The target was pimeloyl-ACP methyl ester carboxylesterase.

Target sequence: MDDLRSVDVGEVRLAYRVAGDPKSPPLILLHGVGSDGSSWNPVVPGLAREWRVYVPDLRGFGRSDWPGRYSFELMATDLLGFLDALGLDRVVLTGHSMGGVVSYLLALDHPDRVSALVLVETPPPLPQRRPEPQRPDGQDGPLGFDWPVRPAIVGQVNRPDPCWWQRLAEITAPTLVVAGGPASPFSQKEIDAMAARLPAGQLVTIAVGHGVHKEAPEEFVSVVRRFLAGVRPG

Starting nanobody, numbered sequentially along the chain: QWQLVESGGGLVQAGGSLRLSCTASGFTVSSYYMGWYRQTAGNEREWVAFIFDDGSTNYADSVKGRFTISRDNAKNTVYLQMNSLKPEDTAVYYCAAFDYWDDDFSWGQGTPVTVSS

The predicted pose of the binder on its target:
């Protein structure tokens, strides 16, 4: 993976890394709320064989800007700006958890920019009962994220815009939903229901829990490559 | 500061029973997805049993019917009742609580269980 780069996407600068042949089609990996782009490191070499893989840190995480204002919609707007600033017309979006929500929101609002969607352990837009975050007392060293992102994202996970569930049926892009199975803290029944609402949705279970791409990187790459081969006929 | 403290491990003969306990501090066990992993030497941790905040449970196929996860909210403690133990159940057992803010588990230090044949 290349050295760290950055790009101005509007209100913020995003840090990112890139791997793969510059002539290969673009694929973007979006991390979850507990990490940054480096969480994708185990799977980048496998995906970079056929894709130009971009791995940004979302606003409030890693080496991207920490603007103090956070929502899934703001992150989706950043992602659109990222595509525009890098001259990327249509991309494959692969998102884990929070990154999956950002991914499907972009696919809803800008379907012409998304060639395929991979949603890894992504909370469906159905009401949840996650506990309110508690700021750690006596935290050693700097956080790897801007704290206000936690209550903002938890609030939206718990009370998603009700239109999002209805609008999933509008996503015509081929979509792979990757579920973590019984060891996952997320309802596998609700993930199954989300996959069923997607017109071109497919569901695969890799039964290693929430951190699919960290715990089963080789199986994850295999599943994603097989899915993407079926989307790219030629 | 979140802490998870396991107890109840030890040496037991095959066919016997043990009850593991995990007492939490810094958070309320009934609000989190919690459970148990185990690890044998030279292998990755494998999940064993989990309990959701709503009280529903999941078990690995290898322990289903033999192990039971439960919790006592008044004691802020999660239990693993292990019956009909086999030598294959020999492992270090780790209590785990899913930290939704880190998208990852917080772990206890582990309690060793040895099942002799």
């Amino acid at each position: 993976m290349d050295d760290l780069r950055s790009v101005d996407v509007g209100e913020v600068r995003l840090a990112y890394r890139v791997a793969g042949d510059p002539k290969s089609p673009p694929l973007i990996l979006l991390h979850g709320v507990g990490s940054d782009g480096s969480s994708w490191n185990p799977v980048v070499p496998g995906l970079a064989r056929e894709w130009r893989v971009y791995v940004p840190d979302l606003r409030g995480f890693g080496r991207s800007d920490w603007p103090g204002r956070y929502s899934f919609e703001l992150m989706a707007t950043d992602l659109l700006g990222f595509l525009d600033a890098l001259g990327l017309d249509r991309v494959v979006l692969t998102g884990h958890s929070m990154g999956g929500v950002v991914s499907y929101l972009l696919a809803l609002d800008h379907p012409d920019r998304v060639s395929a969607l991979v949603l890894v352990e992504t909370p469906p837009p159905l009401p949840q009962r996650r506990p309110e975050p508690q700021r750690p007392d006596g935290q050693d060293g700097p956080l790897g994220f801007d704290w206000p992102v936690r209550p903002a994202i938890v609030g939206q996970v718990n009370r998603p815009d009700p239109c999002w569930w209805q609008r999933l049926a509008e996503i015509t892009a081929p979509t792979l939903v990757v579920a973590g199975g019984p060891a996952s803290p997320f309802s596998q029944k609700e993930i199954d229901a989300m996959a069923a609402r997607l017109p071109a949705g497919q569901l695969v279970t890799i039964a290693v829990g929430h951190g699919v791409h960290k715990e089963a990187p080789e199986e994850f790459v295999s599943v994603v490559r097989r899915f993407l081969a079926g989307v790219r006929p030629g | 500061q979140w802490q998870l403290v396991e107890s109840g491990g030890g040496l037991v003969q095959a066919g016997g029973s043990l009850r593991l306990s995990c007492t939490a501090s810094g958070f309320t066990v009934s609000s989190y997805y919690m459970g148990w992993y185990r690890q044998t030497a030279g292998n990755e941790r494998e999940w064993v049993a989990f309990i959701f905040d709503d009280g529903s449970t999941n078990y690995a196929d290898s322990v289903k019917g033999r192990f039971t996860i439960s919790r006592d909210n008044a004691k802020n403690t999660v239990y693993l009742q292990m019956n009909s133990l086999k030598p294959e159940d020999t492992a270090v057992y780790y209590c785990a609580a899913f930290d939704y803010w880190d998208d990852d588990f917080s772990w206890g230090q582990g309690t060793p269980v040895t099942v002799s044949s």

All structures and binding outcomes here were predicted by computation, and none came from an experiment.

The first design carried F105M in the binder's CDR3, where the phenylalanine only grazed target A183. With F105M in place, the binder was predicted to fall far short of its parent, the starting nanobody. No reliable pose emerged, and so light a contact did not explain so large a loss. The ring may have supported the shape of CDR3. F105 stayed.

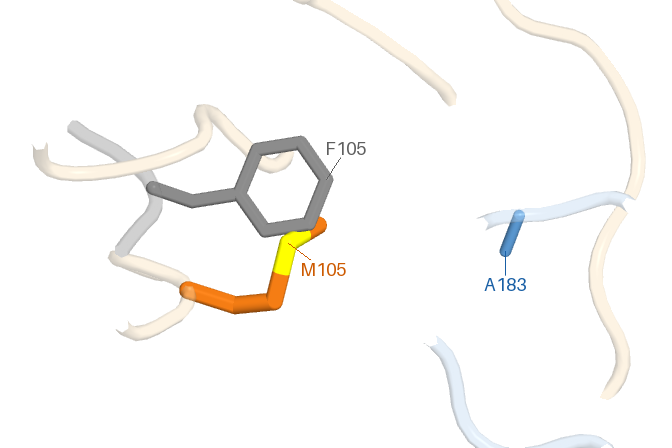
F105M beside target A183, with the old side chain in gray, the new one in orange and the target in blue. These views use one predicted model apiece and draw its polar contacts as dashes; the discussion ignores those that don't recur across predictions.

Y33S changed a CDR1 tyrosine that hydrogen-bonded to the backbone of target A183 and S184 and rested against S184 and P185. The swap yielded a much tighter predicted binder, which became the parent. The serine touched target P185 and hydrogen-bonded to its backbone, while binder F50 gained contact with target S184, and binder F105 with P185. Removing the bulky ring probably let this target loop settle closer to the surrounding binder residues.

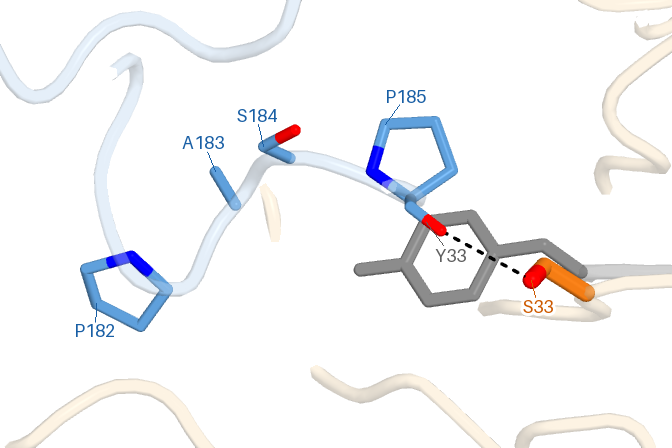
Y33S with target P182, A183, S184 and P185.

S33R then replaced that serine, with its hydrogen bond and packing at target P185. What it did, basically, was reduce predicted binding, so S33 was kept. Arginine made the same kinds of contact with P185, leaving no obvious explanation there. Its length or charge may have been hard to accommodate so close to the loop.

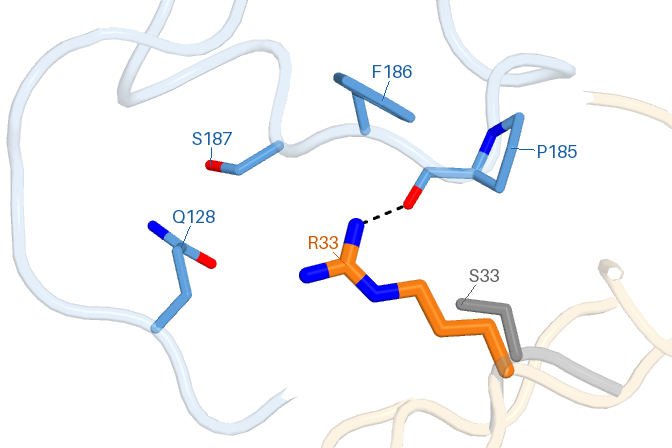
S33R with target Q128, P185, F186 and S187.

S33M put a hydrophobic chain in place of the same serine against target P185. This design underperformed the parent in the prediction and was dropped. Methionine lay along target A183, S184 and P185 but lacked the hydrogen bond. Binder F50, F98 and F105 lost their respective contacts with target S184, F186 and P185, although binder D104 gained a salt bridge to target K214. Taken with tyrosine and arginine, this suggested that position 33 was best kept small.

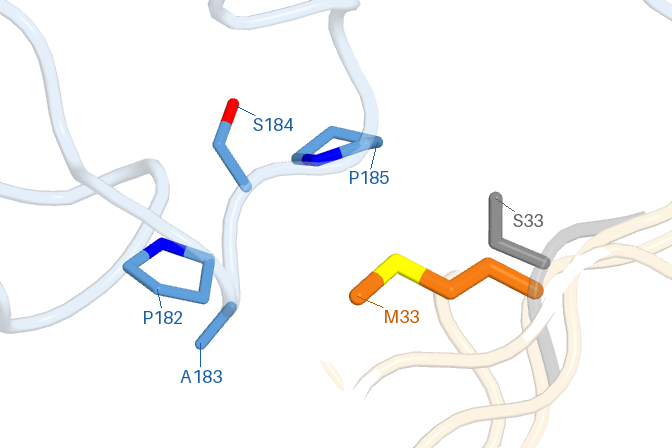
S33M alongside the target stretch from P182 to P185.

Next door in CDR1, Y32R exchanged a tyrosine that leaned on target P131. The computed result was a looser binder, and Y32 remained. Arginine still reached P131, but a flexible, charged chain was probably a poorer partner for proline than a flat aromatic ring.

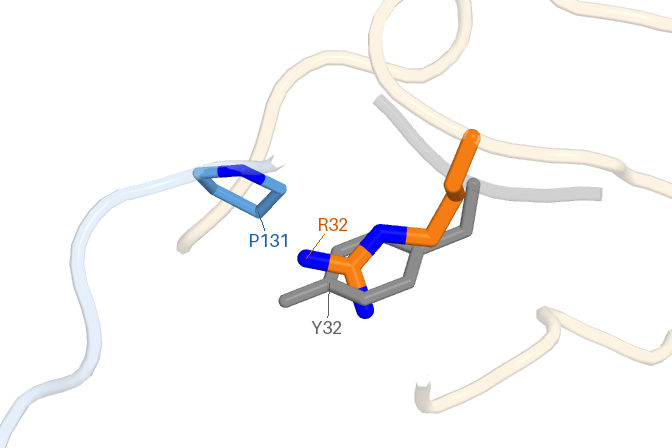
Y32R next to target P131.

In CDR2, F50V shortened a side chain that covered target A183 and S184. Predicted binding went down, so the parent kept F50. Valine only brushed target P182 and A183, and the binder shifted. Binder F52 picked up target A183 and S184, and binder Y100 picked up P185, but CDR1 lost its contacts with P131 and its hydrogen bond to P185. The large ring apparently helped set the binder's orientation.

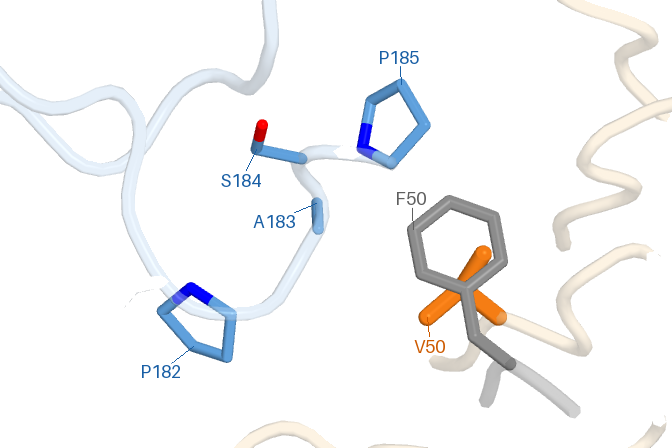
F50V with target P182, A183, S184 and P185.

Y100R replaced the CDR3 tyrosine lying against target R130 and F186. With arginine there, the binder was predicted to do far worse than the parent, and the swap was discarded. The complex could not be modelled with confidence, so any reason was tentative, but the swap both removed an aromatic ring and brought a positive charge near target R130.

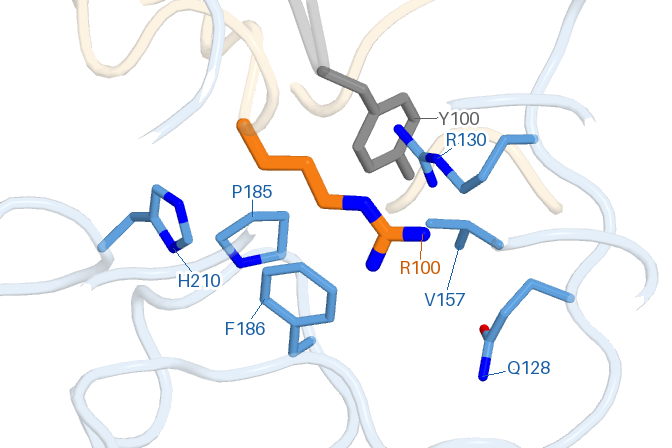
Y100R with nearby target residues including Q128, R130, P185 and F186.

D103Q altered a CDR3 aspartate that touched target V33 and H210 and hydrogen-bonded to target S97 and H210. It yielded a binder about equivalent to the parent in predicted affinity, and was not carried forward. Glutamine sat against target V33 and G34 and kept the bond to H210. Neither the negative charge nor the S97 bond therefore seemed essential.

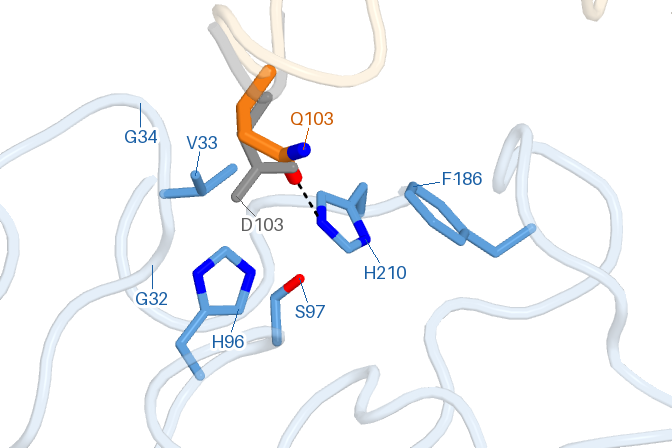
D103Q among target residues including V33, G34, S97 and H210.

Y100P went back to the tyrosine contacting target R130 and F186. Its effect was to weaken modelled binding, and Y100 stayed. Proline held on to R130 but no longer reached F186. Since no charge had been added, this pointed to the value of the aromatic contact, though proline could also have constrained the loop's backbone.

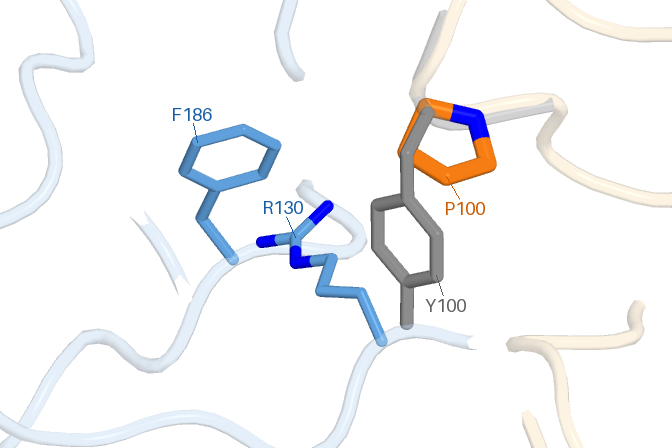
Y100P with target R130 and F186.

D103L put a nonpolar side chain where the aspartate hydrogen-bonded to target S97 and H210. With D103L in place, the binder trailed the parent in predicted binding, so the aspartate was retained. Leucine touched target V33, G34, F186 and H210 without hydrogen bonding. Binder F50 gained target P185, while binder W101 lost target P133 and binder F105 lost P185. Given that glutamine had been tolerated, the likeliest cost was losing the polar bond to H210.

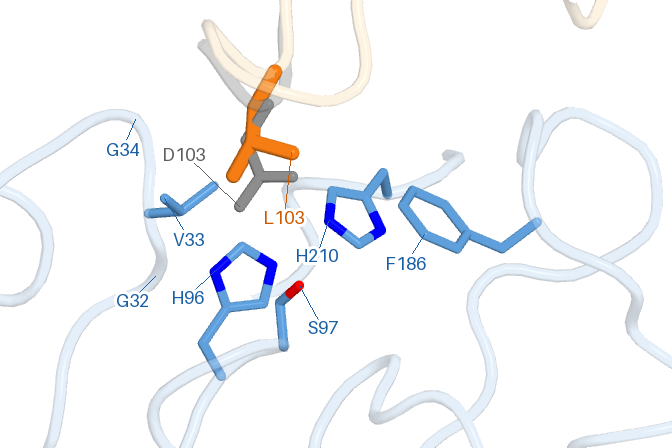
D103L among target residues including V33, G34, F186 and H210.

S31L enlarged a CDR1 serine that sat against target P131. This gave a binder expected to hold the target about as well as the parent, which stayed unchanged. Leucine touched the same proline and found no new partner, so its extra hydrophobic surface presumably went unused.

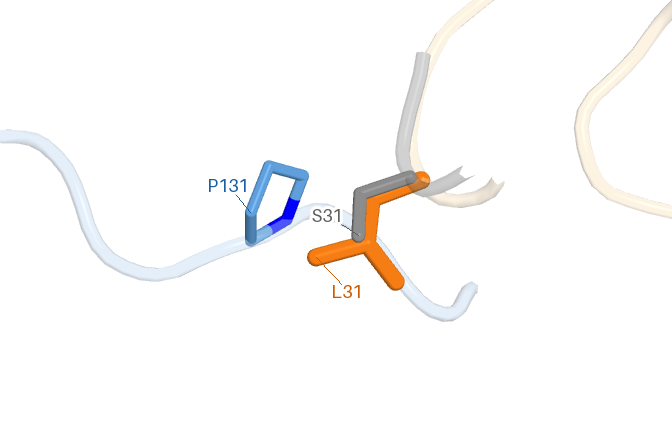
S31L beside target P131.

Y100K traded the ring against target R130 and F186 for a lysine. What that did was sharply reduce predicted binding, and the design was set aside. There was no trustworthy pose to inspect. As with arginine, lost aromatic packing and repulsion from target R130 were plausible causes.

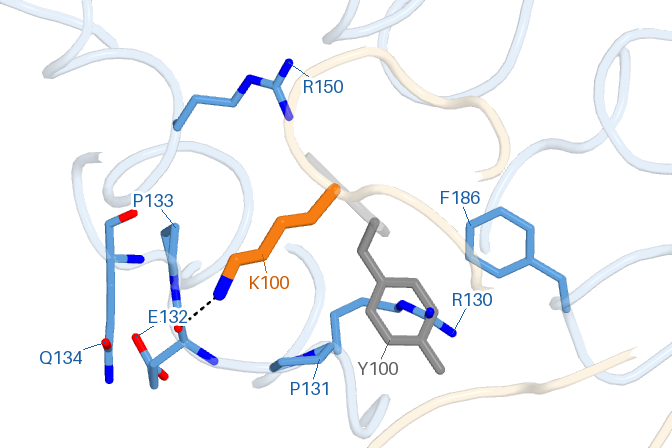
Y100K with surrounding target residues including R130, P131, R150 and F186.

N58Y changed a CDR2 asparagine that made only glancing contact with target P182. With the tyrosine in place, the binder was computed to underperform the parent by a wide margin, so N58 was kept. The variant could not be placed reliably on the target. A large ring may not have fitted beside P182, but the contacts did not establish that.

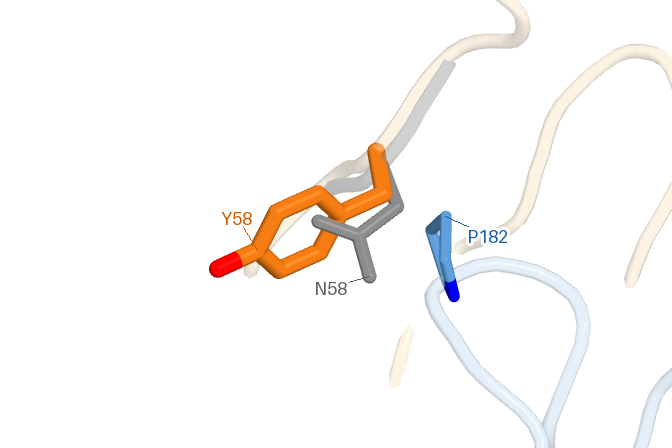
N58Y laid onto the parent's pose, next to target P182.

Also in CDR2, F52L replaced a phenylalanine resting on target P185. Applied to this binder, it yielded tighter predicted binding, and the design became the new parent. Leucine kept P185 and also reached target S187, suggesting that a smaller, branched side chain fitted the loop better. Binder E44 also no longer sat close to the like-charged target E215, which may have helped.

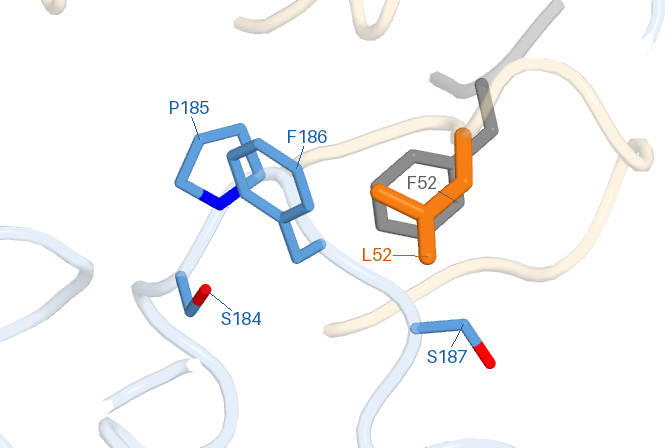
F52L with target S184, P185, F186 and S187.

On that parent, Y100G removed the side chain that met target R130 and F186. The swap cut predicted binding heavily and was not kept. Glycine made no stable contact with the target. Binder W101 lost its backbone hydrogen bond to target R150, binder D102 lost its salt bridge to R150, and binder D103 lost its bond to target H210 while gaining a salt bridge to target K214. The tyrosine thus probably helped hold CDR3 in position, a job that rigid proline may have partly preserved.

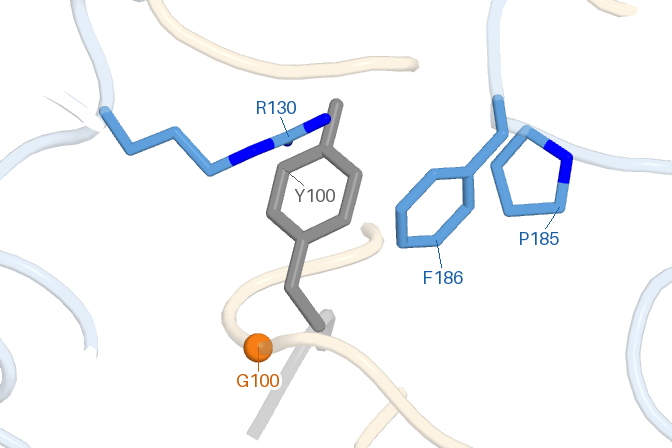
Y100G with target R130, P185 and F186.

The best design overall was Y33S+F52L, with a confidently modelled interface and far better predicted binding than the starting nanobody.

Final sequence: QWQLVESGGGLVQAGGSLRLSCTASGFTVSSYSMGWYRQTAGNEREWVAFILDDGSTNYADSVKGRFTISRDNAKNTVYLQMNSLKPEDTAVYYCAAFDYWDDDFSWGQGTPVTVSS

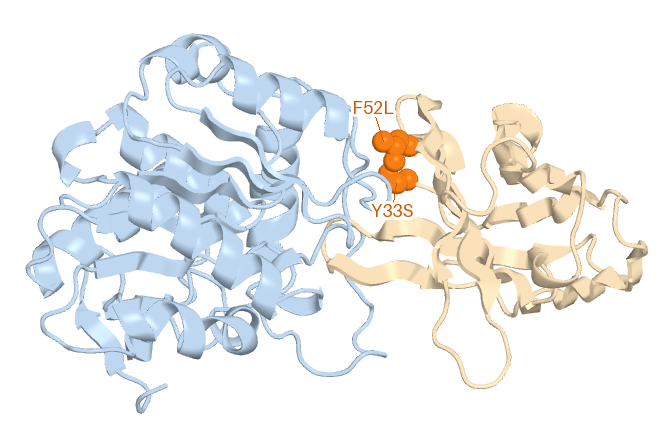
The whole final complex, with the target in pale blue, the binder in pale orange and the Y33S+F52L side chains as orange spheres.

For this target, the predictions favored a close fit around its P182 to S187 loop. On the binder, that meant a small serine at 33 bonding to the loop's backbone, leucine at 52, and aromatic packing from W47, F50 and F98. In CDR3 they favored tyrosine at 100 against target R130 and F186, and a polar side chain at 103, aspartate or glutamine, bonding to target H210. Binder W101 and D102 engaged target R150, though like W47 and F98 they were never varied. Rings were also preferred at binder positions 32 and 105, while 31 accepted serine or leucine. The binder changes to avoid, as far as the predictions went, were bulk at 33 or 58, shrinking 50, positive charge at 32 or 100, a nonpolar residue at 103, and giving up the ring at 100 or 105.